Interviewer: The target is an SRPBCC domain-containing protein from Schumannella, and the binder is a nanobody. Residues are numbered sequentially along each chain, not by an antibody scheme.

Target sequence: MTDLTVTRTFPFPAELVWSAWTTAEHFSAWFGGDQVEVPLDTLDYVAELGRAWKADMVLPDGNRIHWVGEFVEVDAPRHLRLTITDQPDDPARSHLVVDFAEVAGADGATGPATEVTMTQTPIPEGAEEALRQGYAHFFDTLEAELGRMAAA

Starting nanobody, our first reference: QVQLQESGGGLVQAGGSLRLSCAAAGRTSNFNLMGWFRQAPGKEREFVGTMFKGSTVPYYADSVKGRFIISRDNAKNTVYLQMNSLKPEDTAVYYCAAFRLVVPPNDNSFYWGQGTQVTVSS

The predicted pose of the binder on its target:
Amino acid sequence: MTDLTVTRTFPFPAELVWSAWTTAEHFSAWFGGDQVEVPLDTLDYVAELGRAWKADMVLPDGNRIHWVGEFVEVDAPRHLRLTITDQPDDPARSHLVVDFAEVAGADGATGPATEVTMTQTPIPEGAEEALRQGYAHFFDTLEAELGRMAAA
Amino acid sequence: QVQLQESGGGLVQAGGSLRLSCAAAGRTSNFNLMGWFRQAPGKEREFVGTMFKGSTVPYYADSVKGRFIISRDNAKNTVYLQMNSLKPEDTAVYYCAAFRLVVPPNDNSFYWGQGTQVTVSS
């Protein structure tokens, strides 16, 4: 059984990055990248221990992915674990484990940065680079949303 | 069950182009990604690129970014790999794959084609 861990540093404080991951309105804006919609009226997404969550992702051709899972570890603003699947009728689940570590900002920065370490377990053998590239794209849209949040 | 059929491989001179295609048949609800992997002699199979069904935005391995273009035809459940500026290092058997990223695969959740040979002569 194989895991994938990706790490990325965002030039924002941990509380802001946490909010982008755990607030339905912000999550819907970045989840799945910039080629899909996640309609707010499909979200039930409240980061509380034991809480089930769901979201629909609407692809450009109109097809939908029905994401469901459960929040299984929540330690704001440092740690989040949730289960996830795109096949709600199947009992199998992957886990996303997300750690948020506040670090010193780069020279000239106005505040701290946050190193996000995300582990998906399990993943299909041989799919590591495909997943890594997909998550790089998701993290690009997360950084864009963080920029909007900070400017608000 | 999902069946994948690649076509379009062959011999090409360095700097040339080839277009591979892969048609999916069967229970297409078993996967949400289609993509390409390759295996050169004596090497492990490596990722080339993938995209979600319904998406227009592919994801690529760094080694092919800017040279290879993945596209698809939703009506035909077909994914294409346009390979441009080919190098001898691109010589490999190219495999189509259909899979899911999030839920652990059982034997029916990660499907491979038979492979098609691409040979790039110097």
């Amino acid at each position: 059984m194989t895991d994938l861990t990706v790490t990325r540093t965002f030039p924002f404080p941990a509380e802001l990055v946490w909010s982008a991951w755990t607030t339905a309105e912000h999550f819907s804006a970045w989840f799945g990248g910039d080629q899909v919609e996640v309609p707010l009226d499909t979200l039930d997404y409240v980061a509380e221990l034991g809480r089930a969550w769901k979201a629909d992702m609407v692809l450009p051709d109109g097809n939908r992915i029905h994401w469901v899972g459960e929040f299984v570890e929540v330690d704001a603003p440092r740690h989040l674990r949730l289960t996830i699947t795109d096949q709600p009728d199947d009992p199998a689940r992957s886990h996303l484990v997300v750690d948020f570590a506040e670090v010193a900002g780069a020279d000239g920065a106005t505040g701290p940065a946050t190193e996000v370490t995300m582990t998906q377990t399990p993943i299909p053998e041989g799919a590591e680079e495909a997943l890594r590239q997909g998550y790089a794209h998701f993290f690009d849209t997360l950084e864009a949303e963080l920029g909007r949040m900070a400017a608000a | 069950q999902v069946q994948l059929q690649e076509s379009g491989g062959g011999l090409v001179q360095a700097g040339g182009s080839l277009r591979l295609s892969c048609a999916a048949a069967g229970r297409t609800s078993n996967f949400n990604l289609m993509g390409w992997f390759r295996q050169a002699p004596g090497k492990e199979r490596e990722f080339v690129g993938t995209m979600f069904k319904g998406s227009t935005v592919p994801y690529y391995a760094d080694s092919v970014k800017g040279r290879f273009i993945i596209s698809r035809d939703n009506a035909k459940n077909t994914v294409y790999l346009q390979m441009n500026s080919l190098k001898p290092e691109d010589t490999a058997v190219y495999y189509c794959a259909a899979f899911r990223l999030v839920v652990p695969p059982n034997d029916n959740s990660f499907y491979w084609g038979q492979g098609t040979q691409v040979t790039v002569s110097s």

Designer: The structures and binding outcomes here are computed, not measured, so experiments could tell a different story.

Interviewer: Tell me whether Phe99Trp, Arg100Lys, Pro105Glu and Phe110Trp together leave the binder binding the target better or worse than the reference.

Designer: All four sit in CDR3. In the reference, Phe99 packs against target Ala130, Arg100 forms a salt bridge with Asp86 and lies on Gln87, and Phe110 covers Pro124 and Ala127. Pro105 has no lasting contact. The prediction is neither: binding looks about equal, so the reference stays. Trp99 moves to Gly126 and Ala127, and Trp110 to Glu125. Lys100 keeps Gln87 but not the salt bridge, while Glu105 gains a backbone hydrogen bond to Asp90 and packs on Pro91. Perhaps the gains and losses cancel.

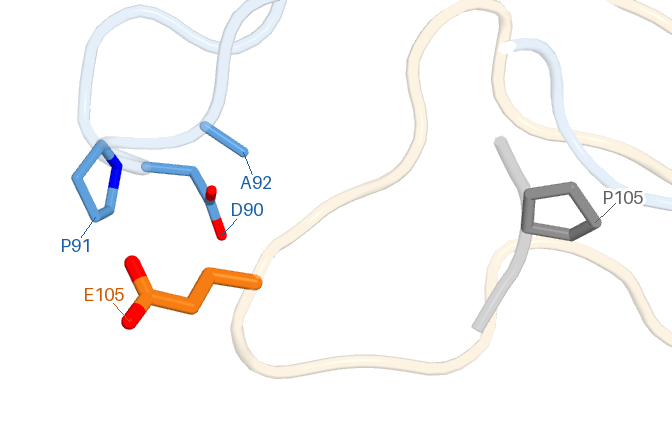
Close-up of Pro105Glu near target Asp90, Pro91 and Ala92, with the old side chain gray, the new one orange and the target's residues blue. Dashes in these pictures mark polar contacts in a single prediction; the description keeps to bonds found in a majority of the models.

Interviewer: Does the Ser55Glu, Arg100Tyr, Leu101Phe variant lose affinity for the target?

Designer: Ser55, in CDR2, only grazes target Pro60. In CDR3, Arg100 has its salt bridge to Asp86 and its packing on Gln87, while Leu101 makes a backbone hydrogen bond to Gln120 and packs on Leu131. Yes, affinity is predicted to be lost, and the reference stays. The model gives no trustworthy placement for the new side chains, so their contacts can't be described. One likely factor is that tyrosine lacks the positive charge that answers Asp86, but the three mutations can't be separated.

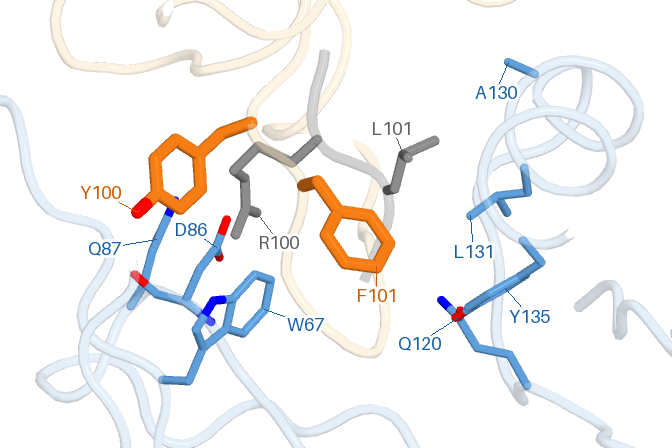
Close-up of Leu101Phe and Arg100Tyr, with target residues including Asp86, Gln87, Gln120 and Leu131.

Interviewer: Can you tell me whether Arg100Leu with Val102His improves or worsens binding to the target?

Designer: Arg100 is the partner of target Asp86, and its CDR3 neighbour Val102 packs on Trp67 and Ile84. The pair is predicted to worsen binding, so neither mutation is kept. Again the modelled placement is too uncertain to read new contacts from. Leucine can't replace arginine's charge, and histidine is more polar than the valine that sat against apolar residues. Either change could contribute.

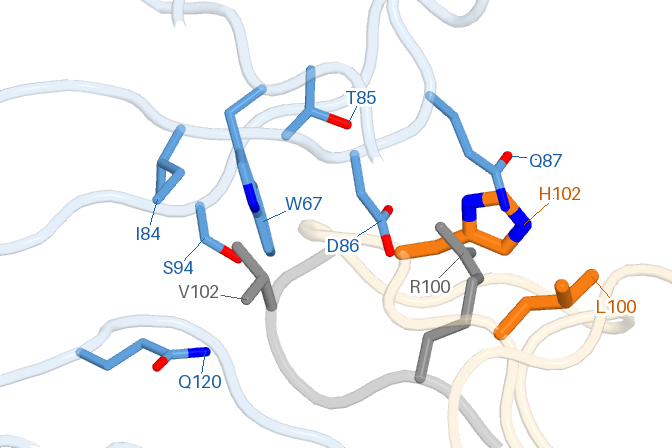
Close-up of Val102His and Arg100Leu, with target residues including Trp67, Ile84, Asp86 and Gln87.

Interviewer: Does combining Val102Phe and Pro104Thr leave binding unchanged?

Designer: Val102 starts on target Trp67 and Ile84, and Pro104 just brushes Ala92 and Pro122. Yes, it is predicted to be roughly unchanged, and the reference stays. Phe102 keeps both old partners and adds Leu96, Gln120 and Tyr135, while Thr104 packs on Ala92 and Arg93. The binder also shifts: Phe52 trades Ile65 for Phe138, which Leu101 now touches too. The contacts don't explain why this wider packing brings no predicted gain.

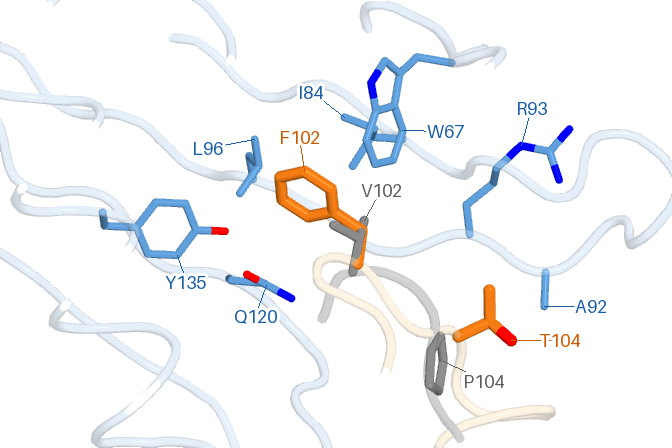
Close-up of Val102Phe and Pro104Thr, with target residues including Trp67, Ile84, Leu96 and Tyr135.

Interviewer: Predict the outcome of Phe99Asn, Leu101Ala and Val102His on complex formation with the target.

Designer: These three CDR3 residues supply apolar contacts: Phe99 on target Ala130, Leu101 on Leu131, and Val102 on Trp67 and Ile84. Leu101 also has its backbone hydrogen bond to Gln120. Complex formation is predicted to be disfavoured, and the reference stays. No dependable new contacts emerge. The likely reason is lost apolar surface, since two replacements are more polar and alanine is smaller, though the shares are unknown.

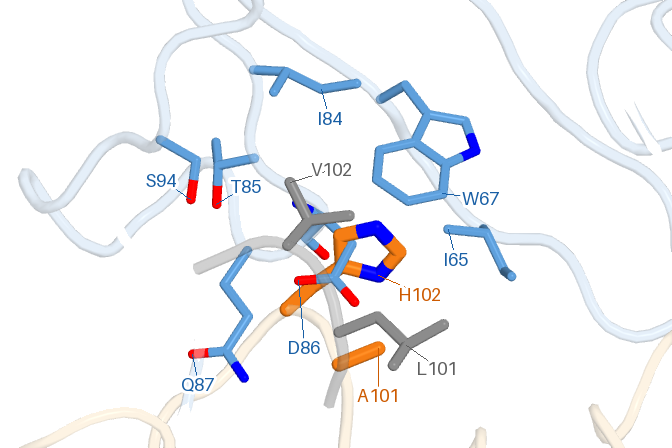
Close-up of Val102His and Leu101Ala, with target residues including Trp67, Ile84, Asp86 and Ser94.

Interviewer: True or false: Leu101Phe, Val102Phe, Asn108Asp and Phe110Val would cost the binder some of its binding to the target.

Designer: Leu101 and Val102 have the contacts just described, Phe110 packs on target Pro124 and Ala127, and Asn108 has no stable partner. False; the variant is predicted to gain binding, by a large margin. All four mutations carry forward in the new reference.

Phe101 now packs on Leu131, Gly134, Tyr135 and Phe138. Phe102 reaches target Phe31, Trp67, Ile84, Leu96, Tyr135 and Phe138, with backbone hydrogen bonds to Ser94 and Tyr135. Val110 keeps Pro124, and Asp108 only skims Gln87. The binder shifts, losing Asn32's hydrogen bond to Asp86 but bringing Leu33 onto Ala130 and Leu131. Two large aromatic side chains on a largely apolar surface are a plausible reason, but the four arrived together.

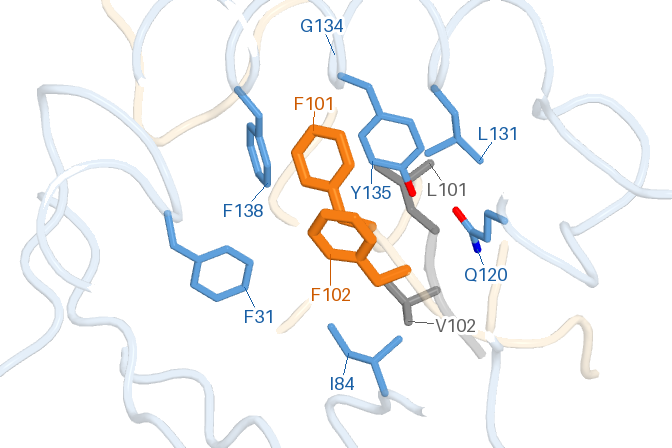
Close-up of Val102Phe and Leu101Phe, with target residues including Phe31, Ile84, Leu131, Tyr135 and Phe138.

Interviewer: Tell me whether Ser55Gly and Phe101Tyr leave the binder binding the target better or worse than this new reference.

Designer: Ser55 now packs on target His137, and Phe101 has its four partners, Leu131, Gly134, Tyr135 and Phe138. Worse, and by a large margin, according to the prediction; the reference stays. Gly55 merely grazes Pro60. Tyr101 holds Leu131 and Phe138 and adds Trp67, but gives up Gly134 and Tyr135. Gly54 also loses a backbone-to-backbone hydrogen bond with Gln35. Tyrosine's polar hydroxyl may suit this apolar area less well, though the glycine could matter too.

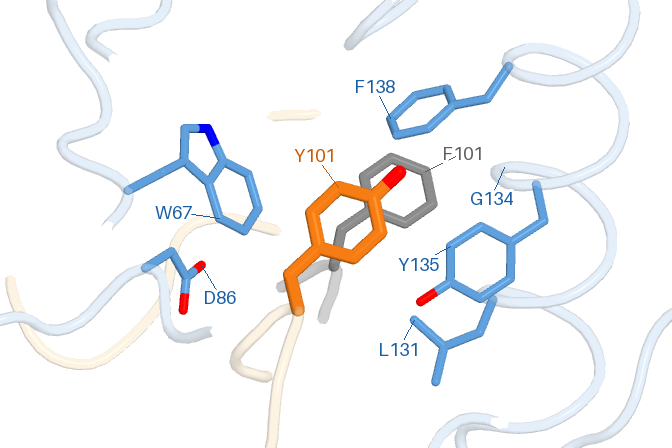
Close-up of Phe101Tyr, with target residues including Trp67, Leu131, Gly134, Tyr135 and Phe138.

Interviewer: Does the Ser55Thr, Val103Pro, Pro104Ser variant lose affinity for the target?

Designer: Ser55 packs on target His137, Val103 makes backbone hydrogen bonds to Ser94 and Gln120, and Pro104 packs on Ala92, Arg93 and Ser94. Yes, a loss of affinity is predicted, and the reference stays. Thr55 only skims Gln35. Pro103 loses both hydrogen bonds but packs on Pro122, Ile123 and Pro124, and Ser104 hydrogen-bonds to Asp90. Meanwhile Phe101 drops Gly134 and Tyr135. That last loss may weigh against the gains, but the contacts give a mixed picture.

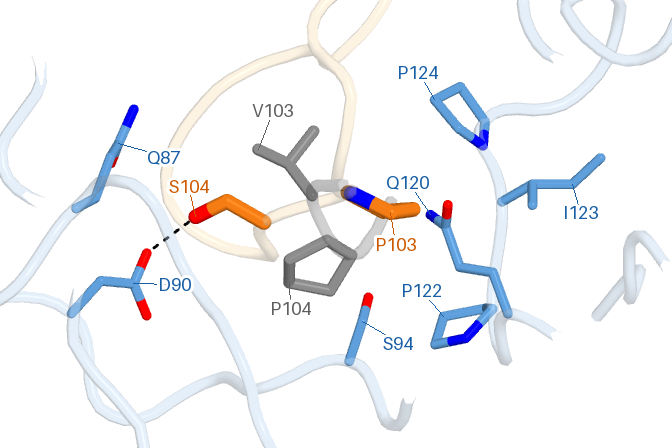
Close-up of Val103Pro and Pro104Ser, with target residues including Asp90, Ser94, Pro122, Ile123 and Pro124.

Interviewer: Can you tell me whether Asn30His with Arg100Leu improves or worsens binding to the target?

Designer: Asn30, in CDR1, packs on target Asp86, the same residue Arg100 holds by a salt bridge. The prediction is that the pair worsens binding, so the reference is unchanged. His30 finds no lasting partner. Leu100 packs on Trp67 and Asp86, but the salt bridge is gone. Phe102 also loses its backbone hydrogen bond to Tyr135. An uncharged leucine beside an acidic residue is a likely weakness, though His30 may contribute.

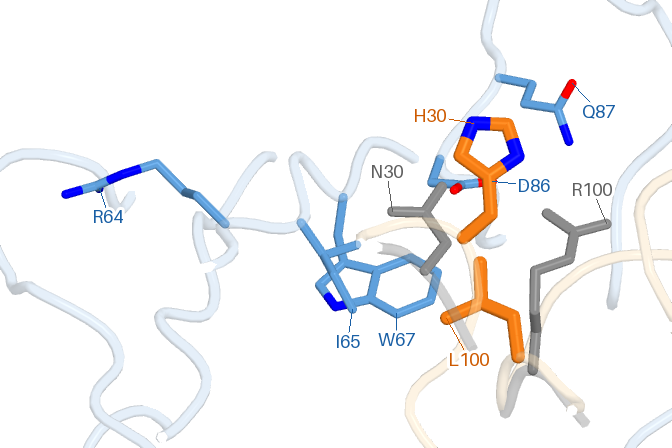
Close-up of Arg100Leu and Asn30His, with target residues including Ile65, Trp67, Asp86 and Gln87.

Interviewer: Does the Gly54Lys, Arg100Asp, Val103Ile variant leave binding unchanged?

Designer: Gly54, in CDR2, shares a backbone-to-backbone hydrogen bond with target Gln35. Arg100 bridges to Asp86, and Val103 has its backbone hydrogen bonds to Ser94 and Gln120. No, binding is predicted to go down sharply, and the reference stays. The new side chains can't be placed with any assurance. Swapping arginine for aspartate reverses the charge opposite Asp86, which probably hurts, but the other two mutations remain untested alone.

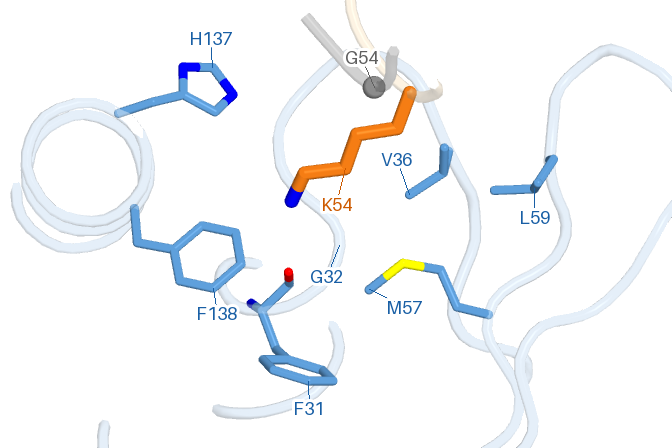
Close-up of Gly54Lys, with target residues including Phe31, Met57, Leu59, His137 and Phe138.

Interviewer: Predict the outcome of Ser55Thr and Val103Pro, without Pro104Ser, on complex formation with the target.

Designer: The starting contacts are the same: Ser55 on target His137, and Val103's backbone hydrogen bonds to Ser94 and Gln120. Complex formation is predicted to be favoured, a plain improvement, and both mutations join the reference. Pro103 keeps the bond to Ser94 and packs on Pro122, Ile123 and Pro124, while Thr55 lightly touches Gln35 and Pro60. The binder shifts, so Asn32 regains its hydrogen bond to Asp86 and Thr56 gains one to Gln35. Proline's apolar surface plausibly suits that proline-rich stretch. Compared with the earlier trio, adding Pro104Ser turns a predicted gain into a loss in this setting.

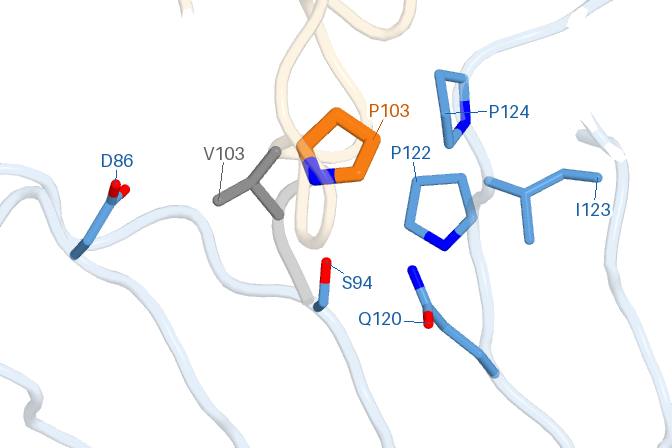
Close-up of Val103Pro, with target residues including Ser94, Gln120, Pro122, Ile123 and Pro124.

Interviewer: True or false: Phe99Tyr, Phe102Leu, Pro103Leu and Pro104Ile would cost the binder some of its binding to the target.

Designer: In the reference, Phe99 packs on target Pro124, Ala127 and Ala130. Phe102 covers Trp67, Ile84, Ser94, Leu96 and Gln120, with a backbone hydrogen bond to Ser94. Pro103 has its own backbone bond to Ser94 and the packing on Pro122, Ile123 and Pro124, and Pro104 touches Ala92. True, binding is predicted to be lost, and heavily; the reference stays.

Tyr99 retains only Ala130. Leu102 touches Trp67, Tyr135 and Phe138, Leu103 rests on Gln120, and Ile104 on Gln87. The binder moves, and Asn32 loses Asp86 again. Leucine is smaller than phenylalanine and not aromatic, which may be part of it, but four changes are entangled.

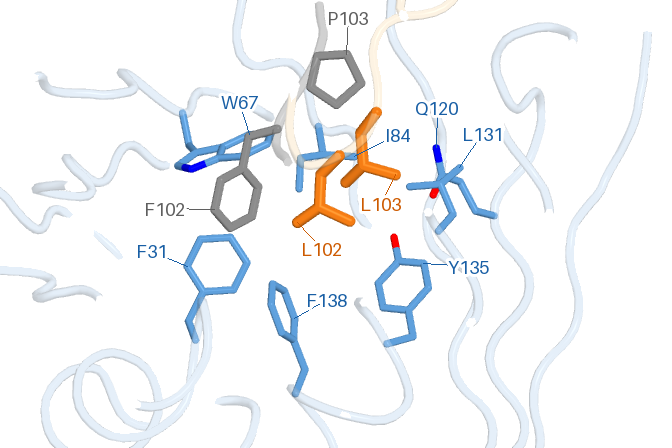
Close-up of Phe102Leu and Pro103Leu, with target residues including Trp67, Ile84, Gln120, Tyr135 and Phe138.

Interviewer: Tell me whether Thr55Phe, Thr56Leu, Phe102Leu and Pro105Asp leave the binder binding the target better or worse than the reference.

Designer: Thr55 skims target Gln35 and Pro60, and Thr56 hydrogen-bonds to Gln35 through its backbone and otherwise. Phe102 fills its broad apolar site, and Pro105 packs on Ala92 and Pro122. Much worse, says the prediction, so nothing is kept. Phe55 gains Gly134, His137 and Phe138, but Leu56 only packs on Gln35, and Asp105 has no stable contact. Leu102 ends up on Ala92, Arg93 and Ser94, and Arg100's salt bridge switches from Asp86 to Asp90. Losing the aromatic contacts of Phe102 is a likely contributor, not a proven one.

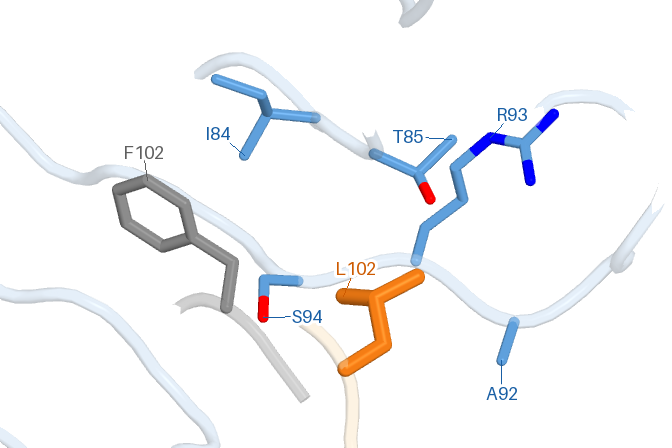
Close-up of Phe102Leu, with target residues including Ile84, Ala92, Arg93 and Ser94.

Interviewer: Does the Asn32Asp, Val57Thr, Pro104Ser variant lose affinity for the target?

Designer: Asn32, in CDR1, hydrogen-bonds to target Asp86. Val57, in CDR2, packs on Gln35 and makes a backbone hydrogen bond to it, and Pro104 packs on Ala92. No, it is predicted to gain affinity, a plain improvement, and all three mutations enter the reference. Thr57 preserves both contacts with Gln35, which Thr55 now packs on too. Ser104 hydrogen-bonds to Asp90. Asp32, however, puts a like charge near Asp86, which should be unfavourable by itself. The polar serine beside Asp90 may help, but it made the same bond in an earlier losing variant, so the gain isn't fully explained.

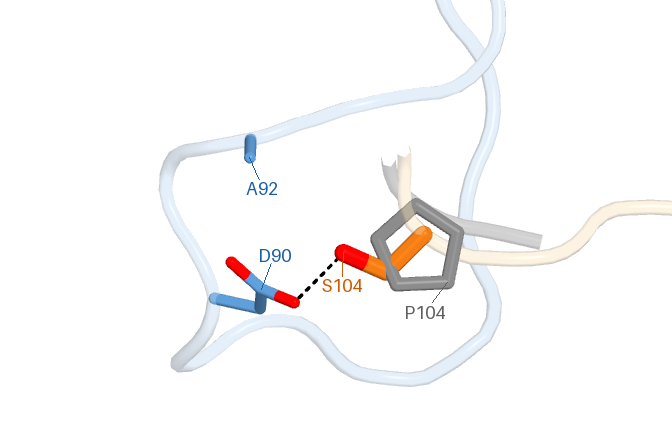
Close-up of Pro104Ser beside target residues Asp90 and Ala92.

Interviewer: Can you tell me whether Arg100Asn with Pro103Val improves or worsens binding to the target?

Designer: Arg100 has the salt bridge to target Asp86 and packs on Gln87. Pro103 has its backbone hydrogen bond to Ser94 and its packing on Pro122, Ile123 and Pro124. The pair is predicted to worsen binding greatly, so the reference stays. Asn100 makes no lasting contact, and Val103 keeps the bond to Ser94 but not the packing. The binder shifts, and Thr57 loses Gln35. The missing positive charge is a probable cause, with the lost proline packing perhaps adding to it.

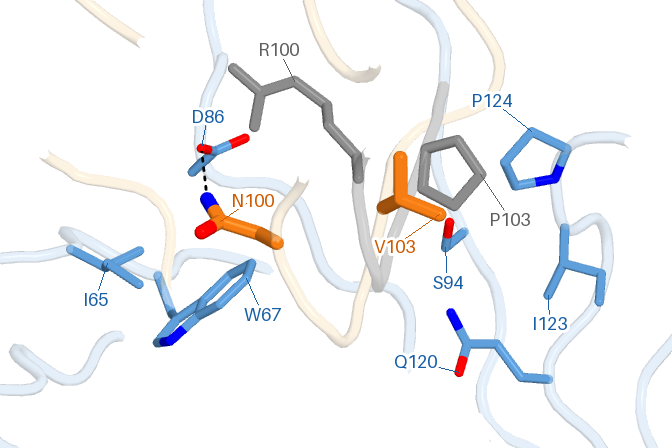
Close-up of Pro103Val and Arg100Asn, with target residues including Asp86, Ser94, Ile123 and Pro124.

Interviewer: Does the Tyr59His, Phe99His, Pro105Lys variant leave binding unchanged?

Designer: Tyr59, in CDR2, packs on target Gly134 and His137. Phe99 sits on Pro124, Ala127 and Ala130, and Pro105 on Met1, Ala92, Arg93 and Pro122. Yes, close to unchanged by prediction, and the reference stays as it was. His59 keeps His137, and His99 keeps only Ala127. Lys105 makes a backbone hydrogen bond to Asp90 and packs on Pro91. Lysine's positive charge near Asp90 may help offset the thinner packing elsewhere.

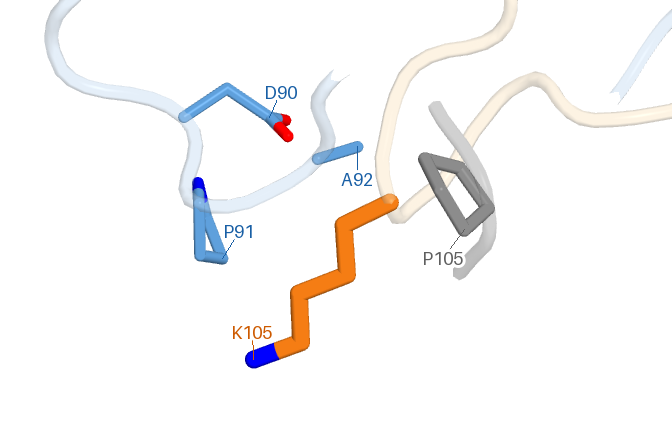
Close-up of Pro105Lys beside target residues Asp90, Pro91 and Ala92.

Interviewer: Which design comes out on top overall?

Designer: The one that took in Asn32Asp, Val57Thr and Pro104Ser, on top of Ser55Thr, Leu101Phe, Val102Phe, Val103Pro, Asn108Asp and Phe110Val. It is predicted to bind far better than the starting nanobody.

Final nanobody: QVQLQESGGGLVQAGGSLRLSCAAAGRTSNFDLMGWFRQAPGKEREFVGTMFKGTTTPYYADSVKGRFIISRDNAKNTVYLQMNSLKPEDTAVYYCAAFRFFPSPNDDSVYWGQGTQVTVSS

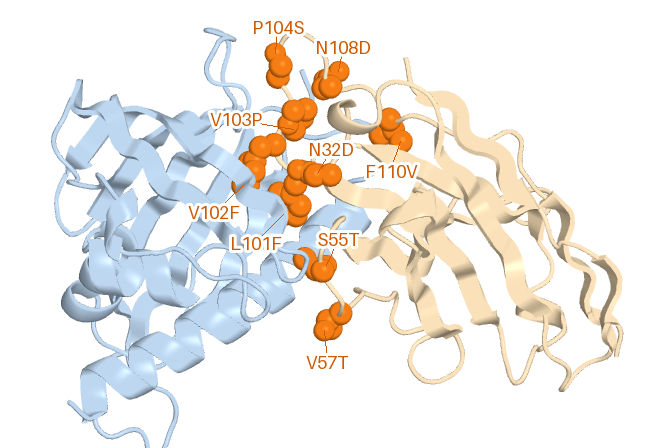
The whole final complex, with the target pale blue, the binder pale orange and the side chains that differ from the start shown as orange spheres.

Interviewer: So what does this target want from a binder?

Designer: The predictions favor a CDR3 that carries most of the interface. Position 100 wants a positive charge facing target Asp86. Tyrosine, leucine, aspartate and asparagine all appear only in losing variants, while lysine sits in one that holds level. Positions 101 and 102 favor phenylalanine against the apolar area around Trp67, Ile84, Leu131, Tyr135 and Phe138. Avoid alanine or tyrosine at 101, and histidine or leucine at 102, bearing in mind that each was tried only in company.

Position 103 favors proline against Pro122, Ile123 and Pro124, though proline also appears in one losing variant. Serine at 104 can reach Asp90, but its value depends on its surroundings. Position 105 seems tolerant: glutamate and lysine hold level, while aspartate appears only in a heavy loss. Position 99 looks fairly forgiving too, with tryptophan and histidine in level variants and tyrosine and asparagine in losing ones.

In CDR2, threonines at 55 to 57 suit the area around Gln35; glycine, glutamate and phenylalanine at 55 all come in losing groups. Treat Asp32 with caution: it belongs to the best design, but its charge near Asp86 looks like a cost that the rest of the interface outweighs.